# Editing a helical minibinder against a TlpA family reductase

The starting design is a 70-residue helical minibinder that lays its second helix across a patch, mostly loops, on a TlpA family protein disulfide reductase from Ruficoccus.

Target: MPEITAGIGGQWVNEYWQSKFMQDLSVPMDKALAVVTDEGKTVTLADLAKGNKAVYIDFWASWCGPCMQAMPELKARAAEYSDKGIVFAGVNLEDQAAAAKVGTELDIASTKINWLLETPDFALSDMLNVASIPQVALVAPSGEILWLGHPADPALVDELNKLTAN

Starting design: SRYRRIAAAIRRVVREASDPGGDKMPLKERKWLMRRANNPENISAEEKEFVLFLAEQFGVDASELRRLLQ

In silico complex, binder last:
Amino acid sequence: MPEITAGIGGQWVNEYWQSKFMQDLSVPMDKALAVVTDEGKTVTLADLAKGNKAVYIDFWASWCGPCMQAMPELKARAAEYSDKGIVFAGVNLEDQAAAAKVGTELDIASTKINWLLETPDFALSDMLNVASIPQVALVAPSGEILWLGHPADPALVDELNKLTAN
Amino acid sequence: SRYRRIAAAIRRVVREASDPGGDKMPLKERKWLMRRANNPENISAEEKEFVLFLAEQFGVDASELRRLLQ
């Protein structure tokens, strides 16, 4: 319904969506996310969070130039923080072919980054209110949003350092 | 199948509405298009018109998609 009217009267359609969904802001920790490199395999955020302090979720797409420019930093952070209780996921907003191509070009297989697809209905990025990319979320095993924002924001590293202090 | 071609054509609109060469389509509209591409057999007639509208508004050639959606 809101999707049918989005191009006709976006203002009042947006108000309908806000009134209907403002009260249900929980991270869908149980939604199956397809593993890019292993056809038919899925993982949930709950699975990733087990035994960790947080899941670091990077939302990206191959058509997003700034996302591609930020990939070296994603890899560097995964190398630094994965052994400190932070599990990393690159969540692609496109499809398996696009995500697999980029994953090969970046040699993601040599990293600790989980290379995943968003749900087909975009449940995860919608619930995290991801309005633009690149965007990073830090999510606790409880589903609490610990941090949300642009990966270039220095507050992200501050939060990572707070979570991993010891 | 025709549904696979429809899906591929919509995904191409999403890719072409970006760098390089296309007007930057906001993420909300890209996700809306991708939801249709992920379920092409259930695109209503009204939604087909919005798919074509978005392609044209963001400067993507929609001639193949228009033919497929007829």

On binder helix 2, Leu27 nestles among the target's Trp63, Leu93, Val130, Ala131 and Ser132. Lys31, Met34 and Arg35 gather around target Phe122, with both basic residues forming salt bridges to target Asp126, while Asn38 hydrogen-bonds to the backbone of target Pro120. Arg30 leans on target Trp63, as does Val14 from helix 1, where Arg11 pairs with target Asp95. On helix 3, Glu46 and Phe50 meet the target's N-terminal stretch.

All structures and binding changes here are computed, not measured, and reflect how a structure prediction model rates each variant's interface. Every edit is to the binder and is made on the template, the best design so far.

## Leucine in place of Ser18, asparagine in place of Lys31

Ser18, in a loop, only grazes target Trp63. Lys31 lies against target Phe122, hydrogen-bonds to target Ser125 and pairs with target Asp126. The variant is predicted to bind far worse and cannot be placed reliably. Asparagine is neutral and probably too short to do the lysine's work, though the leucine may contribute.

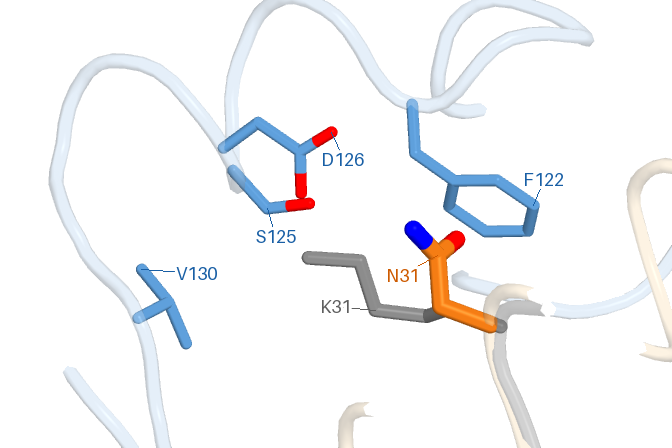
Asparagine (orange) in place of Lys31 (gray), laid onto the earlier pose, with target Phe122, Ser125 and Asp126 in blue. Here and below, any dashes link polar atoms that lie close in one sampled model; the text counts only contacts that most of the models share.

## Phenylalanine in place of Arg30, asparagine in place of Glu47

Arg30 rests on target Trp63, while Glu47 on helix 3 has no lasting contact. The predicted effect is negative. The new ring reaches the target's Trp63, Leu93, Glu94 and Phe122, but the binder shifts and Arg11 loses its salt bridge to target Asp95. The extra packing apparently fails to repay that disturbance.

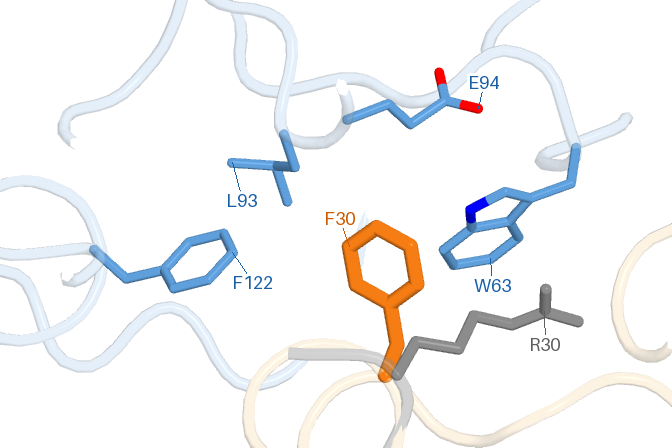
Phenylalanine in place of Arg30 with target Trp63, Leu93, Glu94 and Phe122, the old binder laid onto the new pose.

## Glutamine in place of Arg36

Arg36 sits on helix 2 without engaging the target. This edit is predicted to strengthen binding, and the variant becomes the template. Gln36 finds no stable partner either, though the pose moves. Removing a charge from a very basic helix may help it settle, but the contacts do not explain the gain.

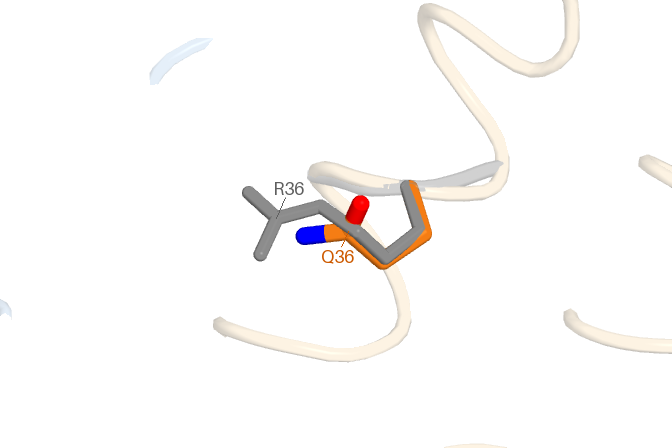
Glutamine in place of Arg36, the old binder laid onto the new pose, with no target residue near enough to draw.

## Leucine in place of Val14, phenylalanine in place of Met34

Val14 touches target Trp63, and Met34 lies against target Glu94 and Phe122. This variant is expected to be a much weaker binder. No dependable pose emerges. Both replacements stay hydrophobic but add bulk, so one or both may overfill a snug interface.

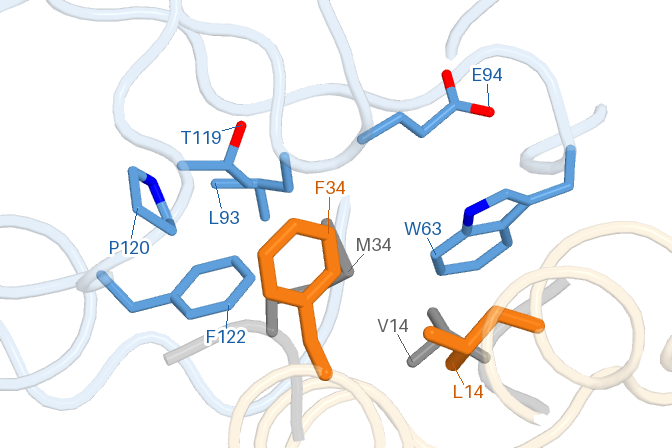
Phenylalanine in place of Met34 and leucine in place of Val14, with target Trp63, Glu94 and Phe122.

## Phenylalanine in place of Arg15, tyrosine in place of Leu27, aspartate in place of Lys31

Arg15 on helix 1 brushes target Trp63, Leu27 fills the patch around target Leu93 and Val130, and Lys31 pairs with target Asp126. Predicted binding falls sharply, leaving the placement uncertain. Aspartate would face a like charge, and tyrosine may be too large and polar for the leucine's site.

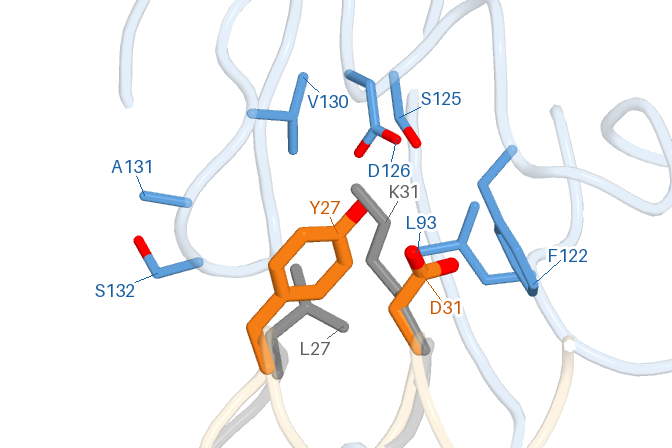
Tyrosine in place of Leu27 and aspartate in place of Lys31, laid onto the earlier pose, with target Leu93, Asp126 and Val130.

## Glutamine in place of Lys28, glutamate in place of Lys31, phenylalanine in place of Glu46

In this template neither Lys28 nor Glu46 holds a contact, while Lys31 engages target Phe122, Ser125 and Asp126. The predicted effect is strongly negative, with no trustworthy pose. Glutamate has more reach than aspartate but would likewise repel target Asp126, which makes it the likeliest cause.

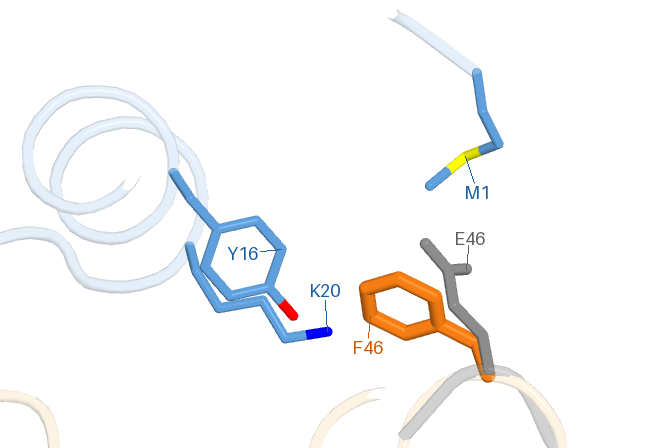
Phenylalanine in place of Glu46, laid onto the earlier pose, with target Met1, Tyr16 and Lys20.

## Asparagine in place of Arg30, tryptophan in place of Lys31, glutamine in place of Arg35

Arg30 touches target Trp63, while Lys31 and Arg35 share target Phe122 and Asp126. The variant is predicted to bind worse. It docks differently: Asn30 still meets target Trp63, Gln35 disengages, and Trp31 lies against target Pro120 and Phe122 while hydrogen-bonding to the backbone of target Leu93. The indole seems to offer an alternative grip that only partly offsets the lost salt bridges.

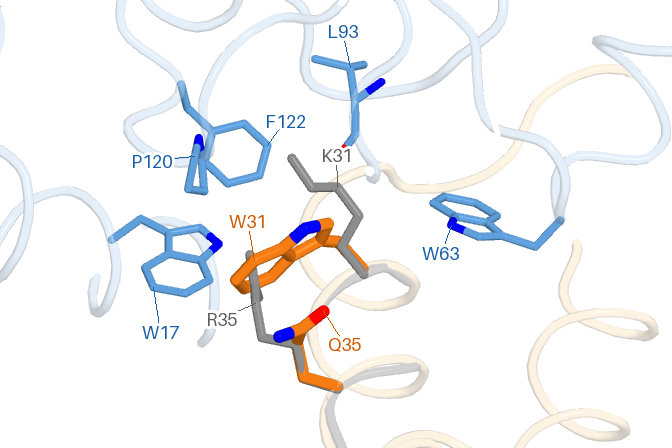
Tryptophan in place of Lys31 and glutamine in place of Arg35 with target Leu93, Pro120 and Phe122, the old binder laid onto the new pose.

## Isoleucine in place of both Arg15 and Lys31

Arg15 skims target Trp63, and Lys31 bonds to target Ser125 and Asp126. Together these edits are predicted to weaken binding greatly, and the model settles on no clear arrangement. Isoleucine offers hydrocarbon for target Phe122 but lacks the lysine's charged tip, which suggests that greasiness is insufficient here.

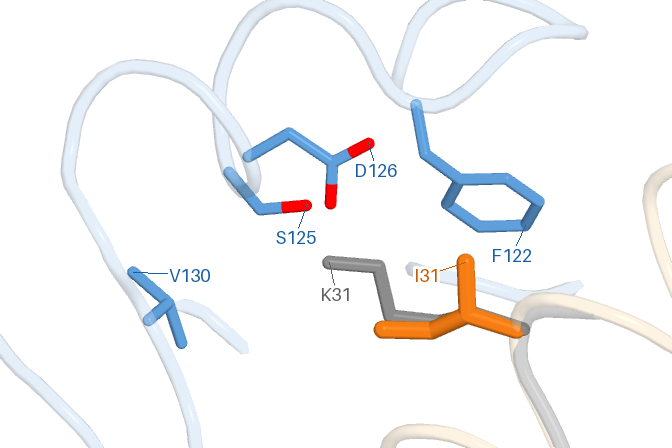
Isoleucine in place of Lys31, laid onto the earlier pose, with target Phe122, Ser125 and Asp126.

## Isoleucine in place of Glu29, aspartate in place of Lys31, glutamate in place of Gln57

Glu29 on helix 2 and Gln57 on helix 3 have no regular target partners, whereas Lys31 bridges to target Asp126. A much weaker binder is expected, and its position is unresolved. The simplest reading is again that an attraction has become a repulsion.

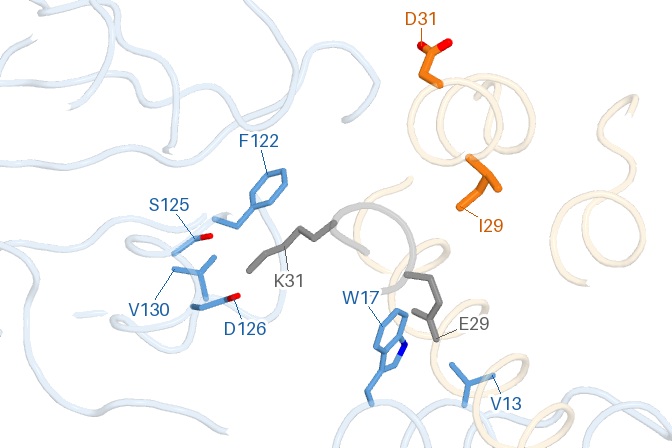
Aspartate in place of Lys31 and isoleucine in place of Glu29, laid onto the earlier pose, with target Trp17, Phe122 and Asp126.

## Methionine in place of Arg15, proline in place of Glu46, tyrosine in place of Phe53

Arg15 lightly touches target Trp63, and helix 3's Glu46 and Phe53 make no persistent contact. Binding is predicted to worsen. In a shifted pose, Met15 sits more fully on target Trp63, while Pro46 and Tyr53 graze target Ile4 and Ile8, respectively. These contacts do not account for the loss, though proline may disturb its helix.

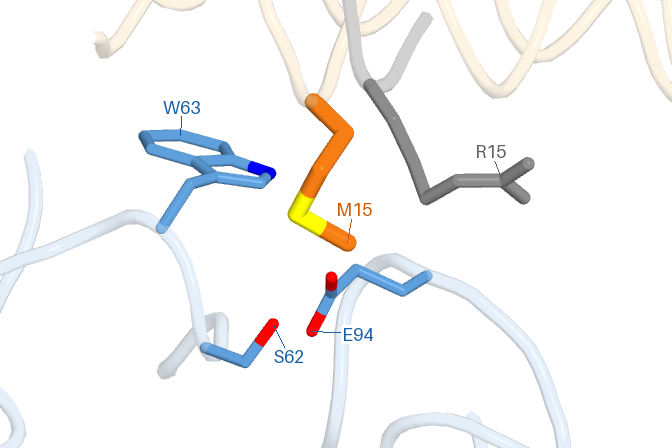
Methionine in place of Arg15, with target Ser62, Trp63 and Glu94.

## Histidine in place of Arg11, alanine in place of Glu29, leucine in place of Lys31

Arg11 pairs with target Asp95 and Lys31 with target Asp126, while Glu29 has no such partner. The variant is predicted to bind much worse and lacks a convincing pose. Neither leucine nor a mostly neutral histidine is likely to sustain those charge pairs, so both helices may lose an anchor.

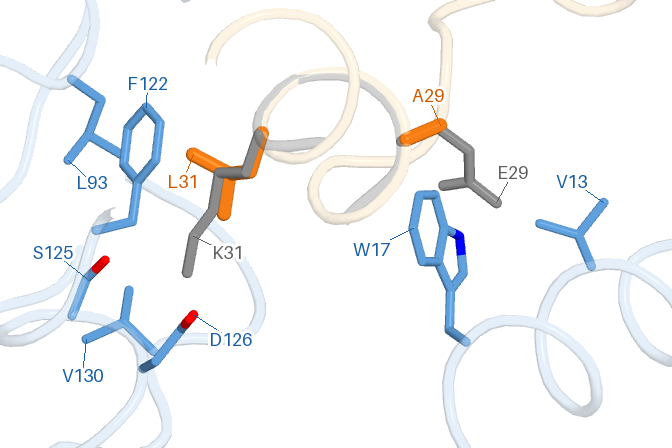
Leucine in place of Lys31 and alanine in place of Glu29, laid onto the earlier pose, with target Trp17, Phe122 and Asp126.

## Asparagine in place of Glu47, threonine in place of Ser63

The binder's Glu47 and Ser63, on helices 3 and 4, do not consistently touch the target. The predicted effect is positive, and both edits join the template. The pose adjusts without either new residue engaging, so any benefit is probably indirect. Asn47 appeared earlier with Phe30, and this result hints that the phenylalanine was the liability there.

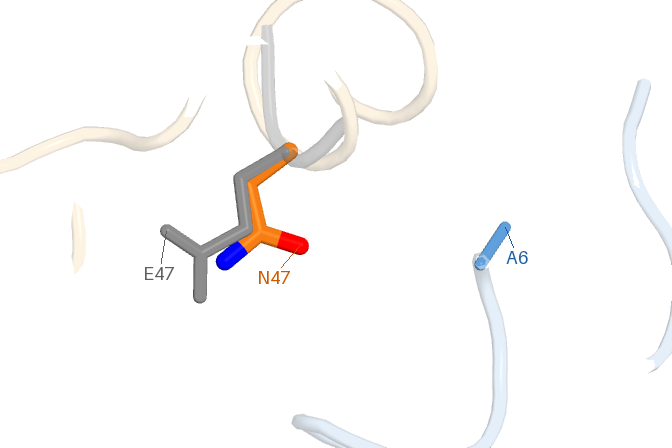
Asparagine in place of Glu47 with target Ala6, the old binder laid onto the new pose.

## Methionine in place of Lys31, glutamate in place of Arg35

Both original residues flank target Phe122 and pair with target Asp126. The edits are predicted to weaken binding severely, and no reliable complex results. Methionine mimics lysine's shape without its charge, so target Asp126 would lose its basic partners and gain an acidic neighbour.

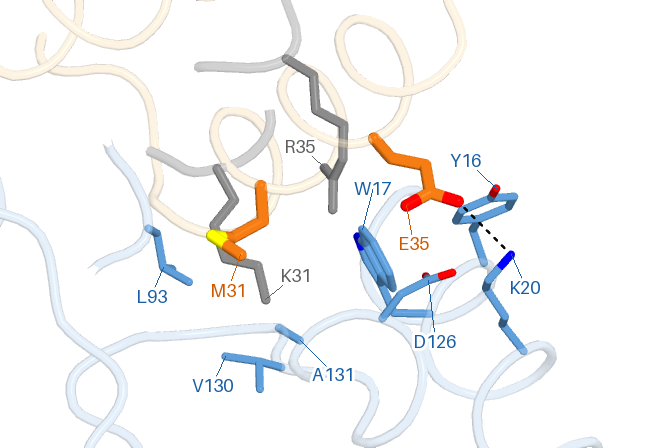
Methionine in place of Lys31 and glutamate in place of Arg35, with target Trp17, Leu93 and Asp126.

## Glutamate in place of Arg15, phenylalanine in place of Arg30

Arg15 now brushes target Trp63 and Glu94, and Arg30 rests on that same tryptophan. This variant is expected to be a far weaker binder. Phe30 again spreads across target Trp63, Leu93, Glu94 and Phe122, but the pose shifts: Glu15 holds no contact, Val14 leaves target Trp63, and Arg11 leaves target Asp95. Repulsion between Glu15 and target Glu94 may compound the ring's disturbance of helix 1.

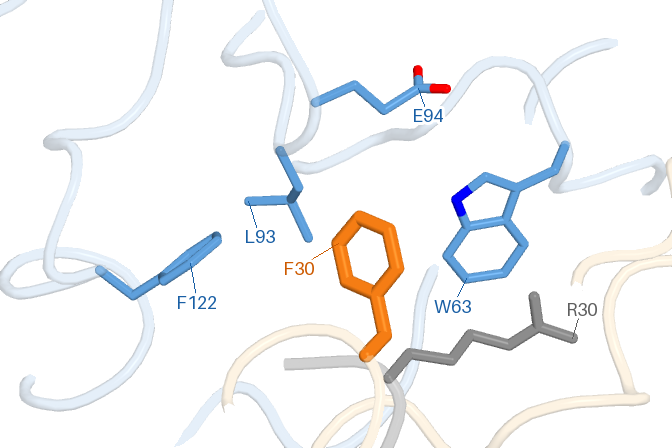
Phenylalanine in place of Arg30, with target Trp63, Leu93, Glu94 and Phe122.

## Tyrosine in place of Phe50, histidine in place of Gln57

Neither helix 3 residue has a lasting target contact in this template. Predicted binding is essentially unchanged, so the template stays. The replacements also remain unengaged, which probably explains the tolerance, although Arg11 loses its close packing against target Asp95.

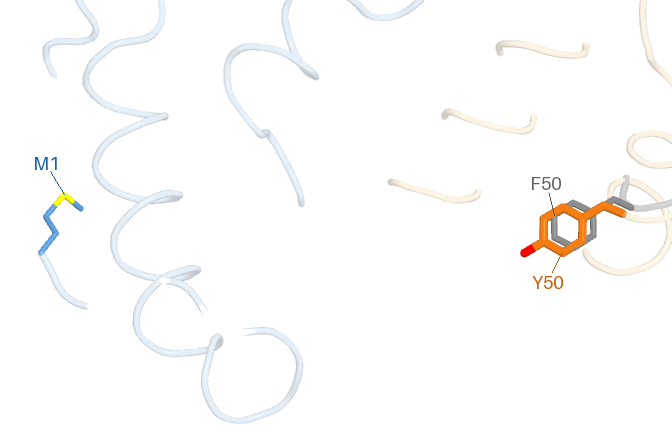
Tyrosine in place of Phe50, with target Met1.

## Glycine in place of both Ala9 and Ser18, tyrosine in place of Phe50

Ala9 on helix 1, Ser18 in the loop and Phe50 all lack stable target contacts here. The variant is predicted to bind better and becomes the template. The pose moves, yet none of the new residues takes hold of the target. Tyr50 brought no gain alongside His57, so the glycines may help by letting helix 1 adjust, but no variant isolates them.

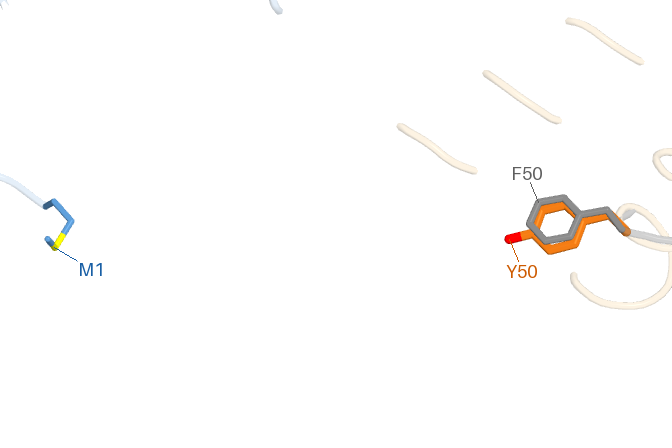
Tyrosine in place of Phe50, shown with target Met1.

## Lysine in place of Arg35

Arg35 hydrogen-bonds to the backbone of target Asp121, lies on target Phe122 and pairs with target Asp126. The predicted effect is large and negative, with no credible pose. Since the charge is retained, the likely requirement is arginine's longer reach and flat guanidinium, which can serve backbone and carboxylate at once.

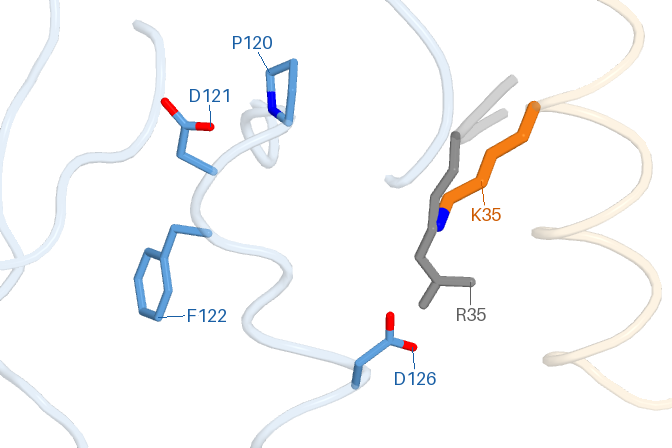
Lysine in place of Arg35, with target Pro120, Asp121, Phe122 and Asp126.

## The best design and what the target wants

Best design overall: SRYRRIAAGIRRVVREAGDPGGDKMPLKERKWLMRQANNPENISAENKEYVLFLAEQFGVDATELRRLLQ

It carries Gly9, Gly18, Gln36, Asn47, Tyr50 and Thr63, and is predicted to bind far better than the start, with a confidently modelled interface. None of these residues held a target contact when introduced, so the gains appear indirect.

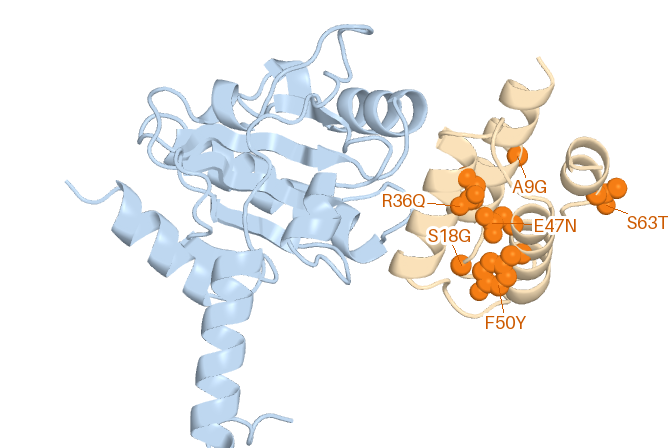
The final complex, with the target pale blue, the binder pale orange and side chains that differ from the start as orange spheres.

The predictions favor keeping the binding face of helix 2 intact, with Lys31 and Arg35 lying against target Phe122 and delivering positive charge to target Asp126. The case for arginine at 35 rests on an isolated edit. Lys31 is never changed alone, but every variant lacking it is predicted to bind worse.

Around that pair, the favored designs keep moderately sized hydrophobic residues: Val14 on target Trp63, Leu27 by target Leu93 and Val130, and Met34 on target Phe122. They also keep Arg30 on target Trp63, Arg11 paired with target Asp95, and Asn38, which is never varied, bonded to the backbone of target Pro120.

The predictions argue against acidic or neutral residues facing target Asp126 and, less certainly, against extra bulk at binder positions 14, 27 and 34 or phenylalanine at 30. They favor seeking improvements outside the contact face while preserving its salt bridges and close fit.